# Side-chain swaps in a minibinder against a Streptomyces protein

The target was the mycothiol-dependent maleylpyruvate isomerase metal-binding domain-containing protein from Streptomyces.

Target sequence: MTLSWHELVTAATDSATALLEKSEGDWSRPAGTLEWSCQQTVSHLSQAVTGYAGLLIAQPKDRYITLMTHIDAGAPADAKAEGIRIAGRMLAGVVRETSPEARAWHPWGTSDVAGFSAMAVTELLLHSRDIALTFGLDWEPSDELCAPVLERIFPGAPTGHGAAETLLWSTGRGDLPGLERPAGWRWYGDVR

Starting binder sequence: MTRKEELLEKAEELAERHKKDYLGSDSNIKKVYVEVFSKSEENAAVAVVLEDEDGNEYINFLH

Backbone model:
Amino acid sequence: MTLSWHELVTAATDSATALLEKSEGDWSRPAGTLEWSCQQTVSHLSQAVTGYAGLLIAQPKDRYITLMTHIDAGAPADAKAEGIRIAGRMLAGVVRETSPEARAWHPWGTSDVAGFSAMAVTELLLHSRDIALTFGLDWEPSDELCAPVLERIFPGAPTGHGAAETLLWSTGRGDLPGLERPAGWRWYGDVR
Amino acid sequence: MTRKEELLEKAEELAERHKKDYLGSDSNIKKVYVEVFSKSEENAAVAVVLEDEDGNEYINFLH
Repeated sequence: MTLSWHELVTAATDSATALLEKSEGDWSRPAGTLEWSCQQTVSHLSQAVTGYAGLLIAQPKDRYITLMTHIDAGAPADAKAEGIRIAGRMLAGVVRETSPEARAWHPWGTSDVAGFSAMAVTELLLHSRDIALTFGLDWEPSDELCAPVLERIFPGAPTGHGAAETLLWSTGRGDLPGLERPAGWRWYGDVR
Repeated sequence: MTRKEELLEKAEELAERHKKDYLGSDSNIKKVYVEVFSKSEENAAVAVVLEDEDGNEYINFLH
């Protein structure tokens, strides 16, 4: 793979913001197949991405961070998208400046720059898609962005399929020929 | 341990950390709770949610 993790985060951020800018409508509706509204989903996305940046900065051994974010429910779609762009660009900068030897706490085990970046790319691509689907936007993430994510945080993912469809399958959002969806999913960001 | 039980255990641990950090402090957070969205033991979605005095939600969805 030729893209670095900060470049992948930047590309995922650009993809997410482009979708969110076009996502006009009733943000109280469920995002894609989620039980959460589009508003709850975009607010979570801000916290997830900001949280990974904070974890890489603070590098706590045994706790999350205390900086919490949300996206203002009253903001128009372009301002909500701007909020995600802010979070993603901050994370990309942190990723670029953080040693690959850095370690920080995560609920599923200590993770590193690559692990947090891969989790962030997943959040950016898939939650923006969840919202976009509700507003009738037909979009899939690129194989180029999905392949390094699969390698880093979905080590048991099937081979022989496109990376985007494999990531959608791995996160319970899509099908692969001849395979049942996983009986629940999680990512594996911990350092191995 | 089932997938739902694993997620719930991790969510409760995180929720307890957030309670210590926010409740009984000067913060405007009034509630910290765990929300479960799935009905099966193997296909669960679990979040830690903080709610402030204005009704804003800060959501950590566990993946």

Each variant's structure and change in binding came from computational prediction, and neither was measured.

## The binder's second strand and C-terminus

Round 1 swapped N to I at position 43. The variant was predicted to bind worse than the template, the best design so far, which here was the starting sequence. In the binder's second strand, N43 had only grazed target A183. With I43 the binder could not be placed reliably, so no contacts were available to explain the loss. N43 stayed.

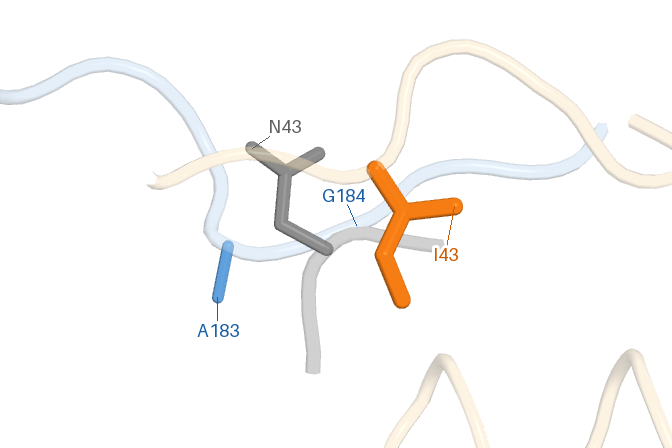
N to I at position 43, with the old side chain in gray, the new one in orange, and target A183 and G184 in blue. Only one of the repeated predictions is pictured each time, with dashes for its possible hydrogen bonds; the discussion ignores those that don't recur across predictions.

Round 2 tried H to V at position 63, and weaker binding was computed. The binder's terminal H63 had hydrogen-bonded to target E123, rested against W185 and W187, and paired its backbone with that of W187. Valine has no polar group to offer E123, a plausible cause, although the variant's structure was too uncertain to interpret. The swap was dropped.

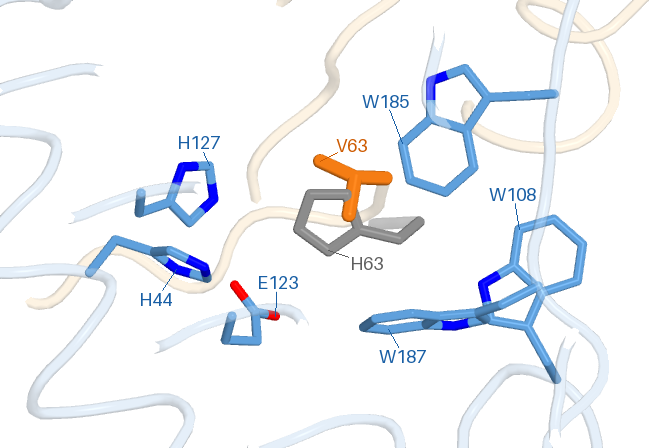
H to V at position 63, with target E123, H127, W185 and W187.

## The binder's helix and the region around its second strand

Round 3 changed Y to F at position 22, and a large enhancement of predicted binding followed. In the binder's helix, Y22 had lain against target T66 and M68 and hydrogen-bonded to the T66 backbone. F22 kept the packing without the bond, while binder H18 lost contact with target Y64. A plain aromatic ring may suit the nonpolar methionine better, since a hydroxyl can cost more to pull out of water than its hydrogen bond repays. F22 entered the template.

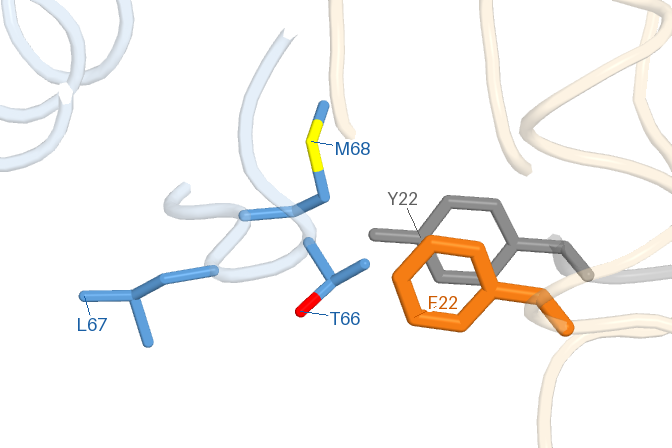
Y to F at position 22, beside target T66, L67 and M68.

In round 4, E to N at position 42 rendered the binder less potent in the prediction. This binder loop residue had brushed target A183 and G184, and asparagine did the same while also skimming P182. Such faint contacts did not explain the decline. E42 was retained.

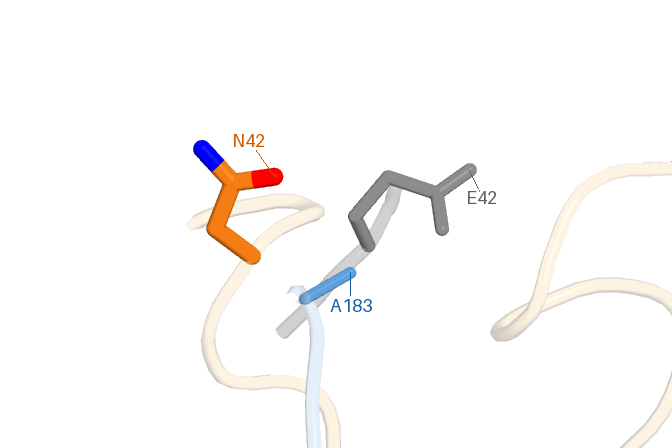
E to N at position 42 near target A183, with the old binder laid onto the new pose.

In round 5, the binder with A to S at position 45 was predicted to outbind the template. Both residues sat against target W36 from the second strand. Serine's hydroxyl may have fitted the tryptophan more snugly, but no new contact confirmed this. S45 was carried forward with F22.

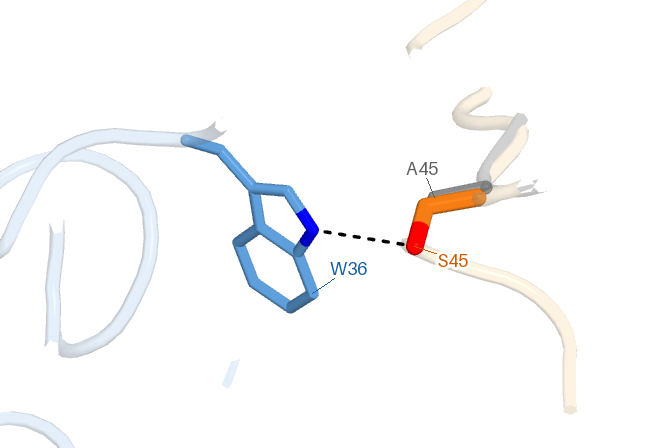
A to S at position 45, beside target W36.

## Target loops around W108, M68 and W185

Round 6 swapped L to A at position 7, and the outcome was a large loss of predicted binding. From the binder's helix, L7 had pressed against target W108, which alanine hardly reached. Elsewhere, binder A47 replaced S45 against target W36 and binder E57 gained hydrogen bonds, while contacts with target E35 and Q47 disappeared. The likeliest cost was the missing hydrophobic cover on W108, and L7 stayed.

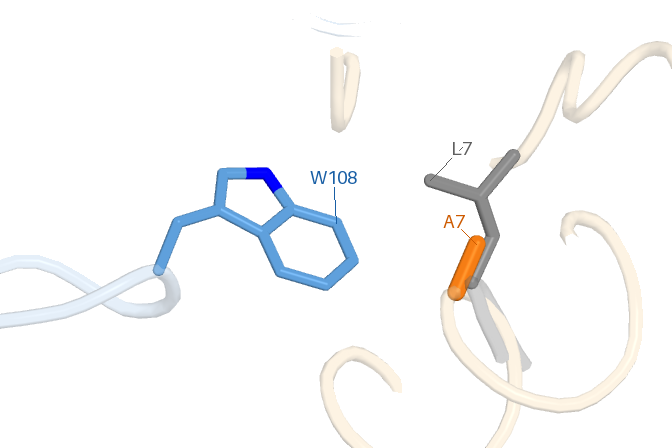
L to A at position 7, beside target W108.

The round 7 variant, Y to Q at position 58, was expected to bind far worse. In the binder's third strand, Y58 had spanned target M68, T69 and H70, whereas glutamine missed H70. Binder R3 and N60 also lost their contacts with target W185 and Q47, respectively. A flexible amide seemed a poor substitute for a broad ring on this loop, and the template kept Y58.

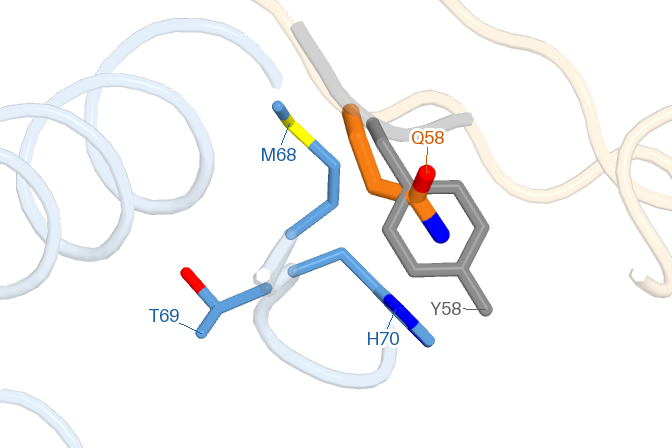
Y to Q at position 58, with target M68, T69 and H70.

Round 8 repeated H to V at position 63, now with F22 and S45 present, and much weaker binding was computed. Binder H63 had hydrogen-bonded to target E123 and H127. Valine still lay against target W185 and W187, and its backbone bonded to W108, but both histidine bonds were gone. This suggested that packing alone was not enough here. H63 remained.

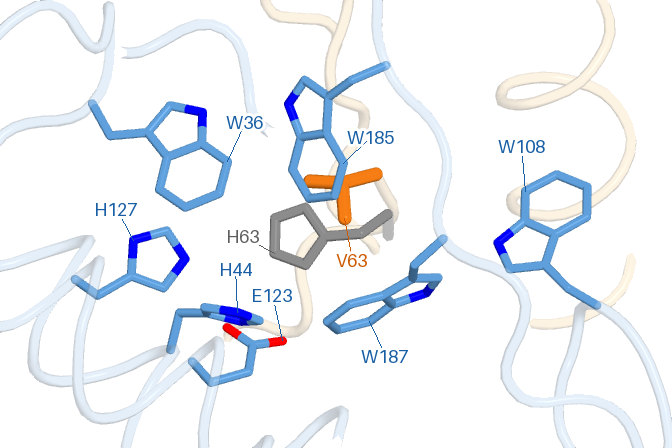
H to V at position 63, among target W108, E123, H127, W185 and W187.

Round 9 changed R to Y at position 17, with no net effect on modelled binding. In the binder's helix, R17 had only skirted target D62 and R63, while tyrosine settled against R63, Y64 and I65. Binder H18 replaced F22 against target M68, and binder N60 gained a hydrogen bond to target Y64. The added contact brought no evident benefit, so the template was unchanged.

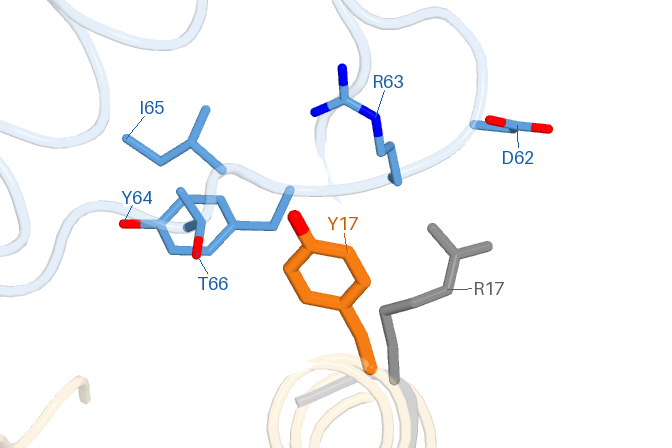
R to Y at position 17, along target D62 to T66.

## The target's H44 helix and the loops bearing W108 and R186

In round 10, I to L at position 59 left the binder less potent than the template, as modelled. From the third strand, I59 had fitted against target Q40, S43 and H44. Leucine made only a hydrogen bond from its backbone to H44, amid mixed gains and losses elsewhere. Isoleucine branches nearer the backbone, which may suit both the strand and the target helix beside it. I59 stayed.

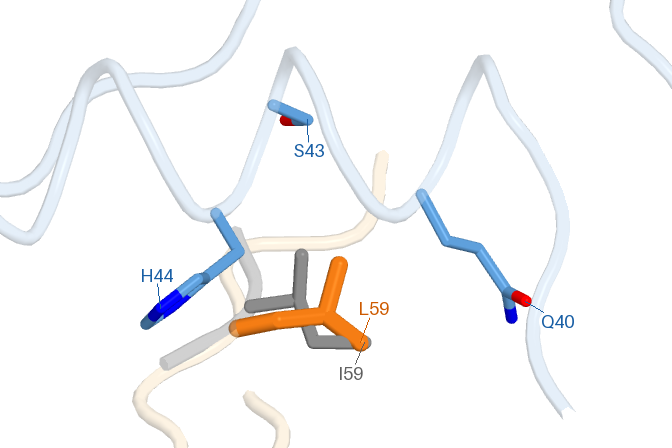
I to L at position 59, with target Q40, S43 and H44.

In round 11, the binder with R to K at position 3 fell far short of the template in predicted binding. Both residues hydrogen-bonded from the binder's helix to the backbone of target W185. Only arginine also lay against target R186, despite their like charges, and with lysine the salt bridge between binder E6 and R186 vanished. Arginine's flat guanidinium group apparently supplied something that charge alone could not. R3 was kept.

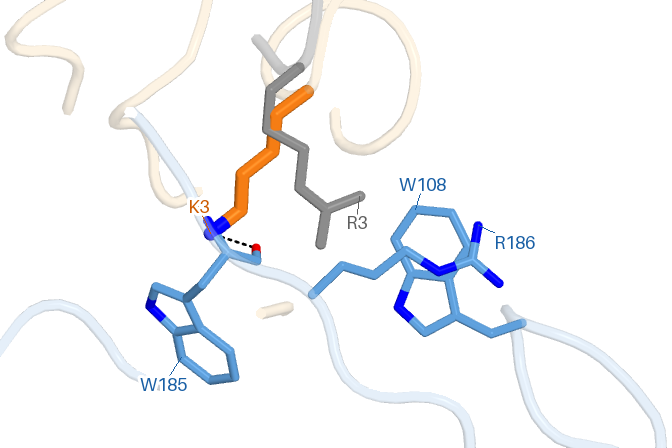
R to K at position 3, with target W108, W185 and R186.

Round 12 swapped L to V at position 62, and the computed outcome was a large loss of binding. In the binder's terminal loop, L62 had lightly touched target P107, whereas valine leaned on W108. The backbone of binder I59 gained a bond to target H44, but binder S45 and N60 lost their packing with target W36 and Q47. The damage may therefore have been indirect. The swap was discarded.

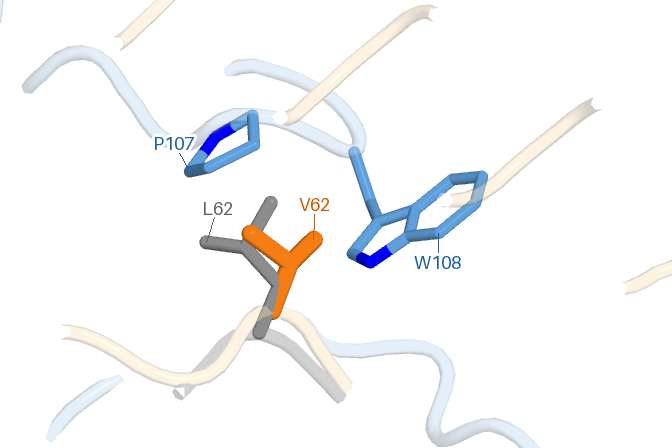
L to V at position 62, beside target P107 and W108.

## The binder's helix and third strand

The round 13 variant, R to Q at position 17, was predicted to bind far better. Where arginine had made glancing contact, glutamine nestled against target R63 and Y64 and hydrogen-bonded to the Y64 backbone. Binder D21 gained a salt bridge with target R63, although binder E42 let go of target A183 and G184. Tyrosine had also removed the charge and added packing, without benefit, so the new polar contacts seemed the better explanation. Q17 joined the template.

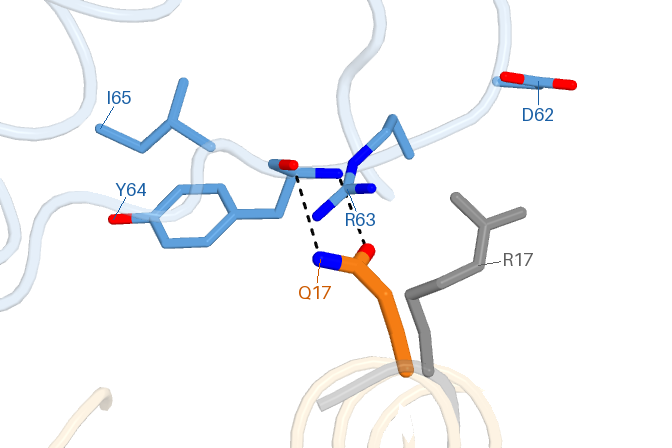
R to Q at position 17, along target D62, R63, Y64 and I65.

Round 14 tried Y to Q at position 58 on this template, and far weaker binding was computed. This time glutamine reached target M68, T69 and H70 alike, but lacked tyrosine's hydrogen bond to H70. Binder D21 gained contact with target T66. Together with round 7, this implied that reaching the loop could not replace the ring and its hold on H70. Y58 stayed.

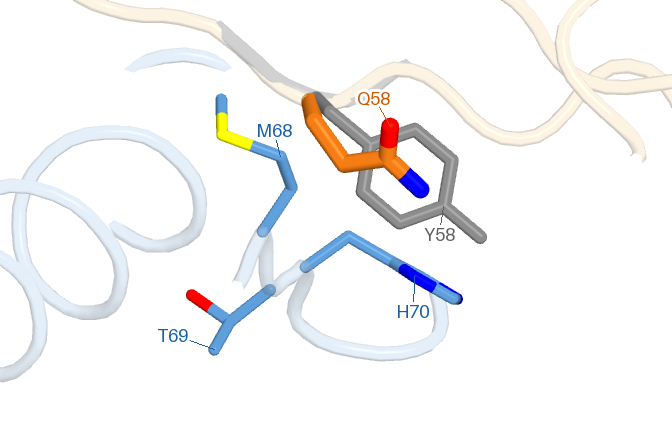
Y to Q at position 58, against target M68, T69 and H70.

Round 15 changed K to W at position 10, which impaired predicted binding. From the binder's helix, K10 had lain along target P107 and W108 and hydrogen-bonded to the P107 backbone. Tryptophan extended the packing to target W105, and contacts appeared elsewhere, but that bond was lost. It may have been worth more than the added bulk. K10 was retained.

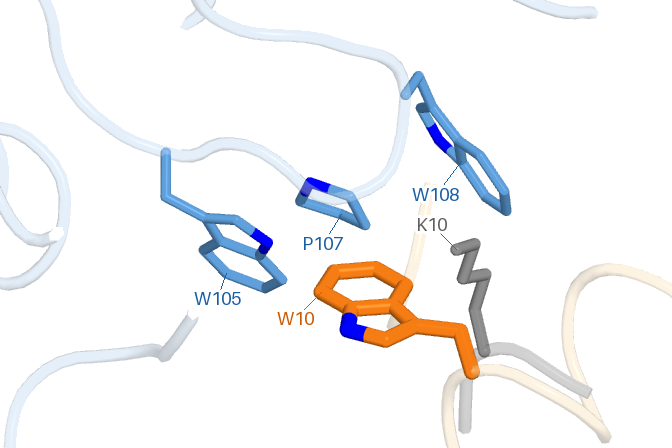
K to W at position 10, with target W105, P107 and W108.

In round 16, F to V at position 61 was expected to make the binder less potent. In the third strand, F61 had contacted target W36, T41, H44 and H127. Valine kept W36 and H44, including the bond from its backbone to H44, but fell short of the others. It probably underfilled the site, and renewed contacts from binder E42 did not compensate. F61 remained.

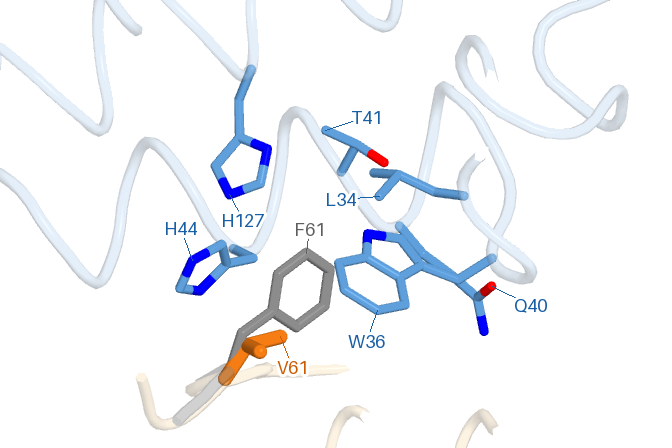
F to V at position 61, among target W36, T41, H44 and H127.

In round 17, the binder with D to Q at position 21 underperformed the template in the prediction. This helix position traded its salt bridge with target R63 for packing against T66 and a bond to the T66 backbone. Binder N60 gained a bond to target H44, while binder Q17 stopped packing against target Y64. The charge pair appeared to be the more valuable arrangement, and D21 stayed.

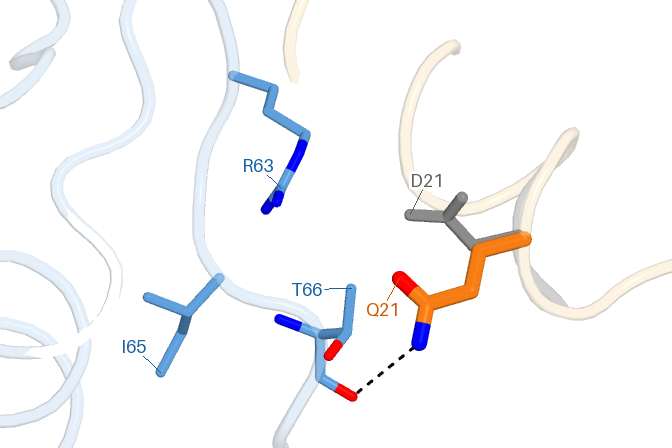
D to Q at position 21, with target R63, I65 and T66.

Round 18 swapped H to Y at position 18, and the modelled outcome was a loss of binding. In the binder's helix, H18 had rested on target M68. Tyrosine kept that contact and added target Y64, while binder H63 picked up target W36. These gains left the loss unexplained, and the swap was not kept.

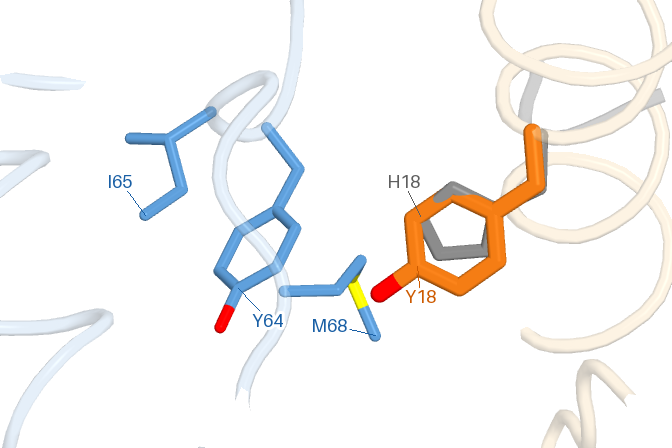
H to Y at position 18, with target Y64, I65 and M68.

## The whole interface

The best design came from round 13 and carried Y to F at position 22, A to S at position 45 and R to Q at position 17. It was predicted to bind far better than the start, with a confidently modelled interface.

Final binder sequence: MTRKEELLEKAEELAEQHKKDFLGSDSNIKKVYVEVFSKSEENASVAVVLEDEDGNEYINFLH

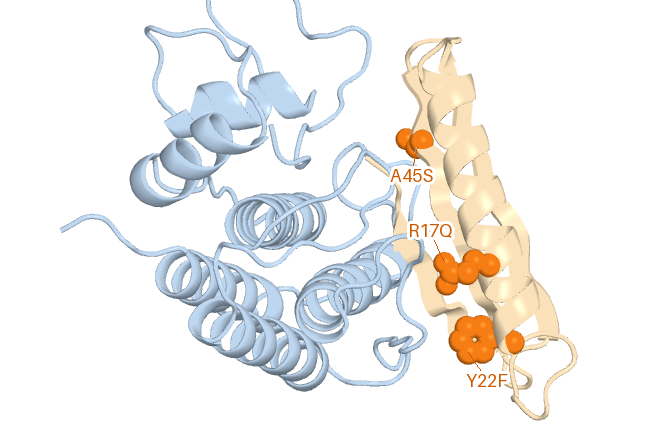
The final complex, with the target in pale blue, the binder in pale orange and side chains that differ from the start as orange spheres.

Along the binder's helix, the predictions favored arginine at position 3 against target R186, leucine at 7 over W108, and lysine at 10 bonding to the P107 backbone. Farther along, they preferred glutamine at 17 for the backbone of target Y64, an acidic residue at 21 for R63, and histidine at 18 and phenylalanine at 22 beside M68.

In the binder's strands and tail, they favored serine at 45 by target W36, tyrosine at 58 across M68 to H70, isoleucine at 59 and a large ring at 61 around H44, and histidine at 63 bonding to E123.

The predictions argued against shrinking the hydrophobic anchors, giving up the polar contacts of binder K10, D21 or H63, and treating similar side chains as interchangeable. Even the lightly engaged binder residues E42, N43 and L62 were preferred to the replacements tried, and extra aromatic contact at positions 10, 17 and 18 brought no predicted gain.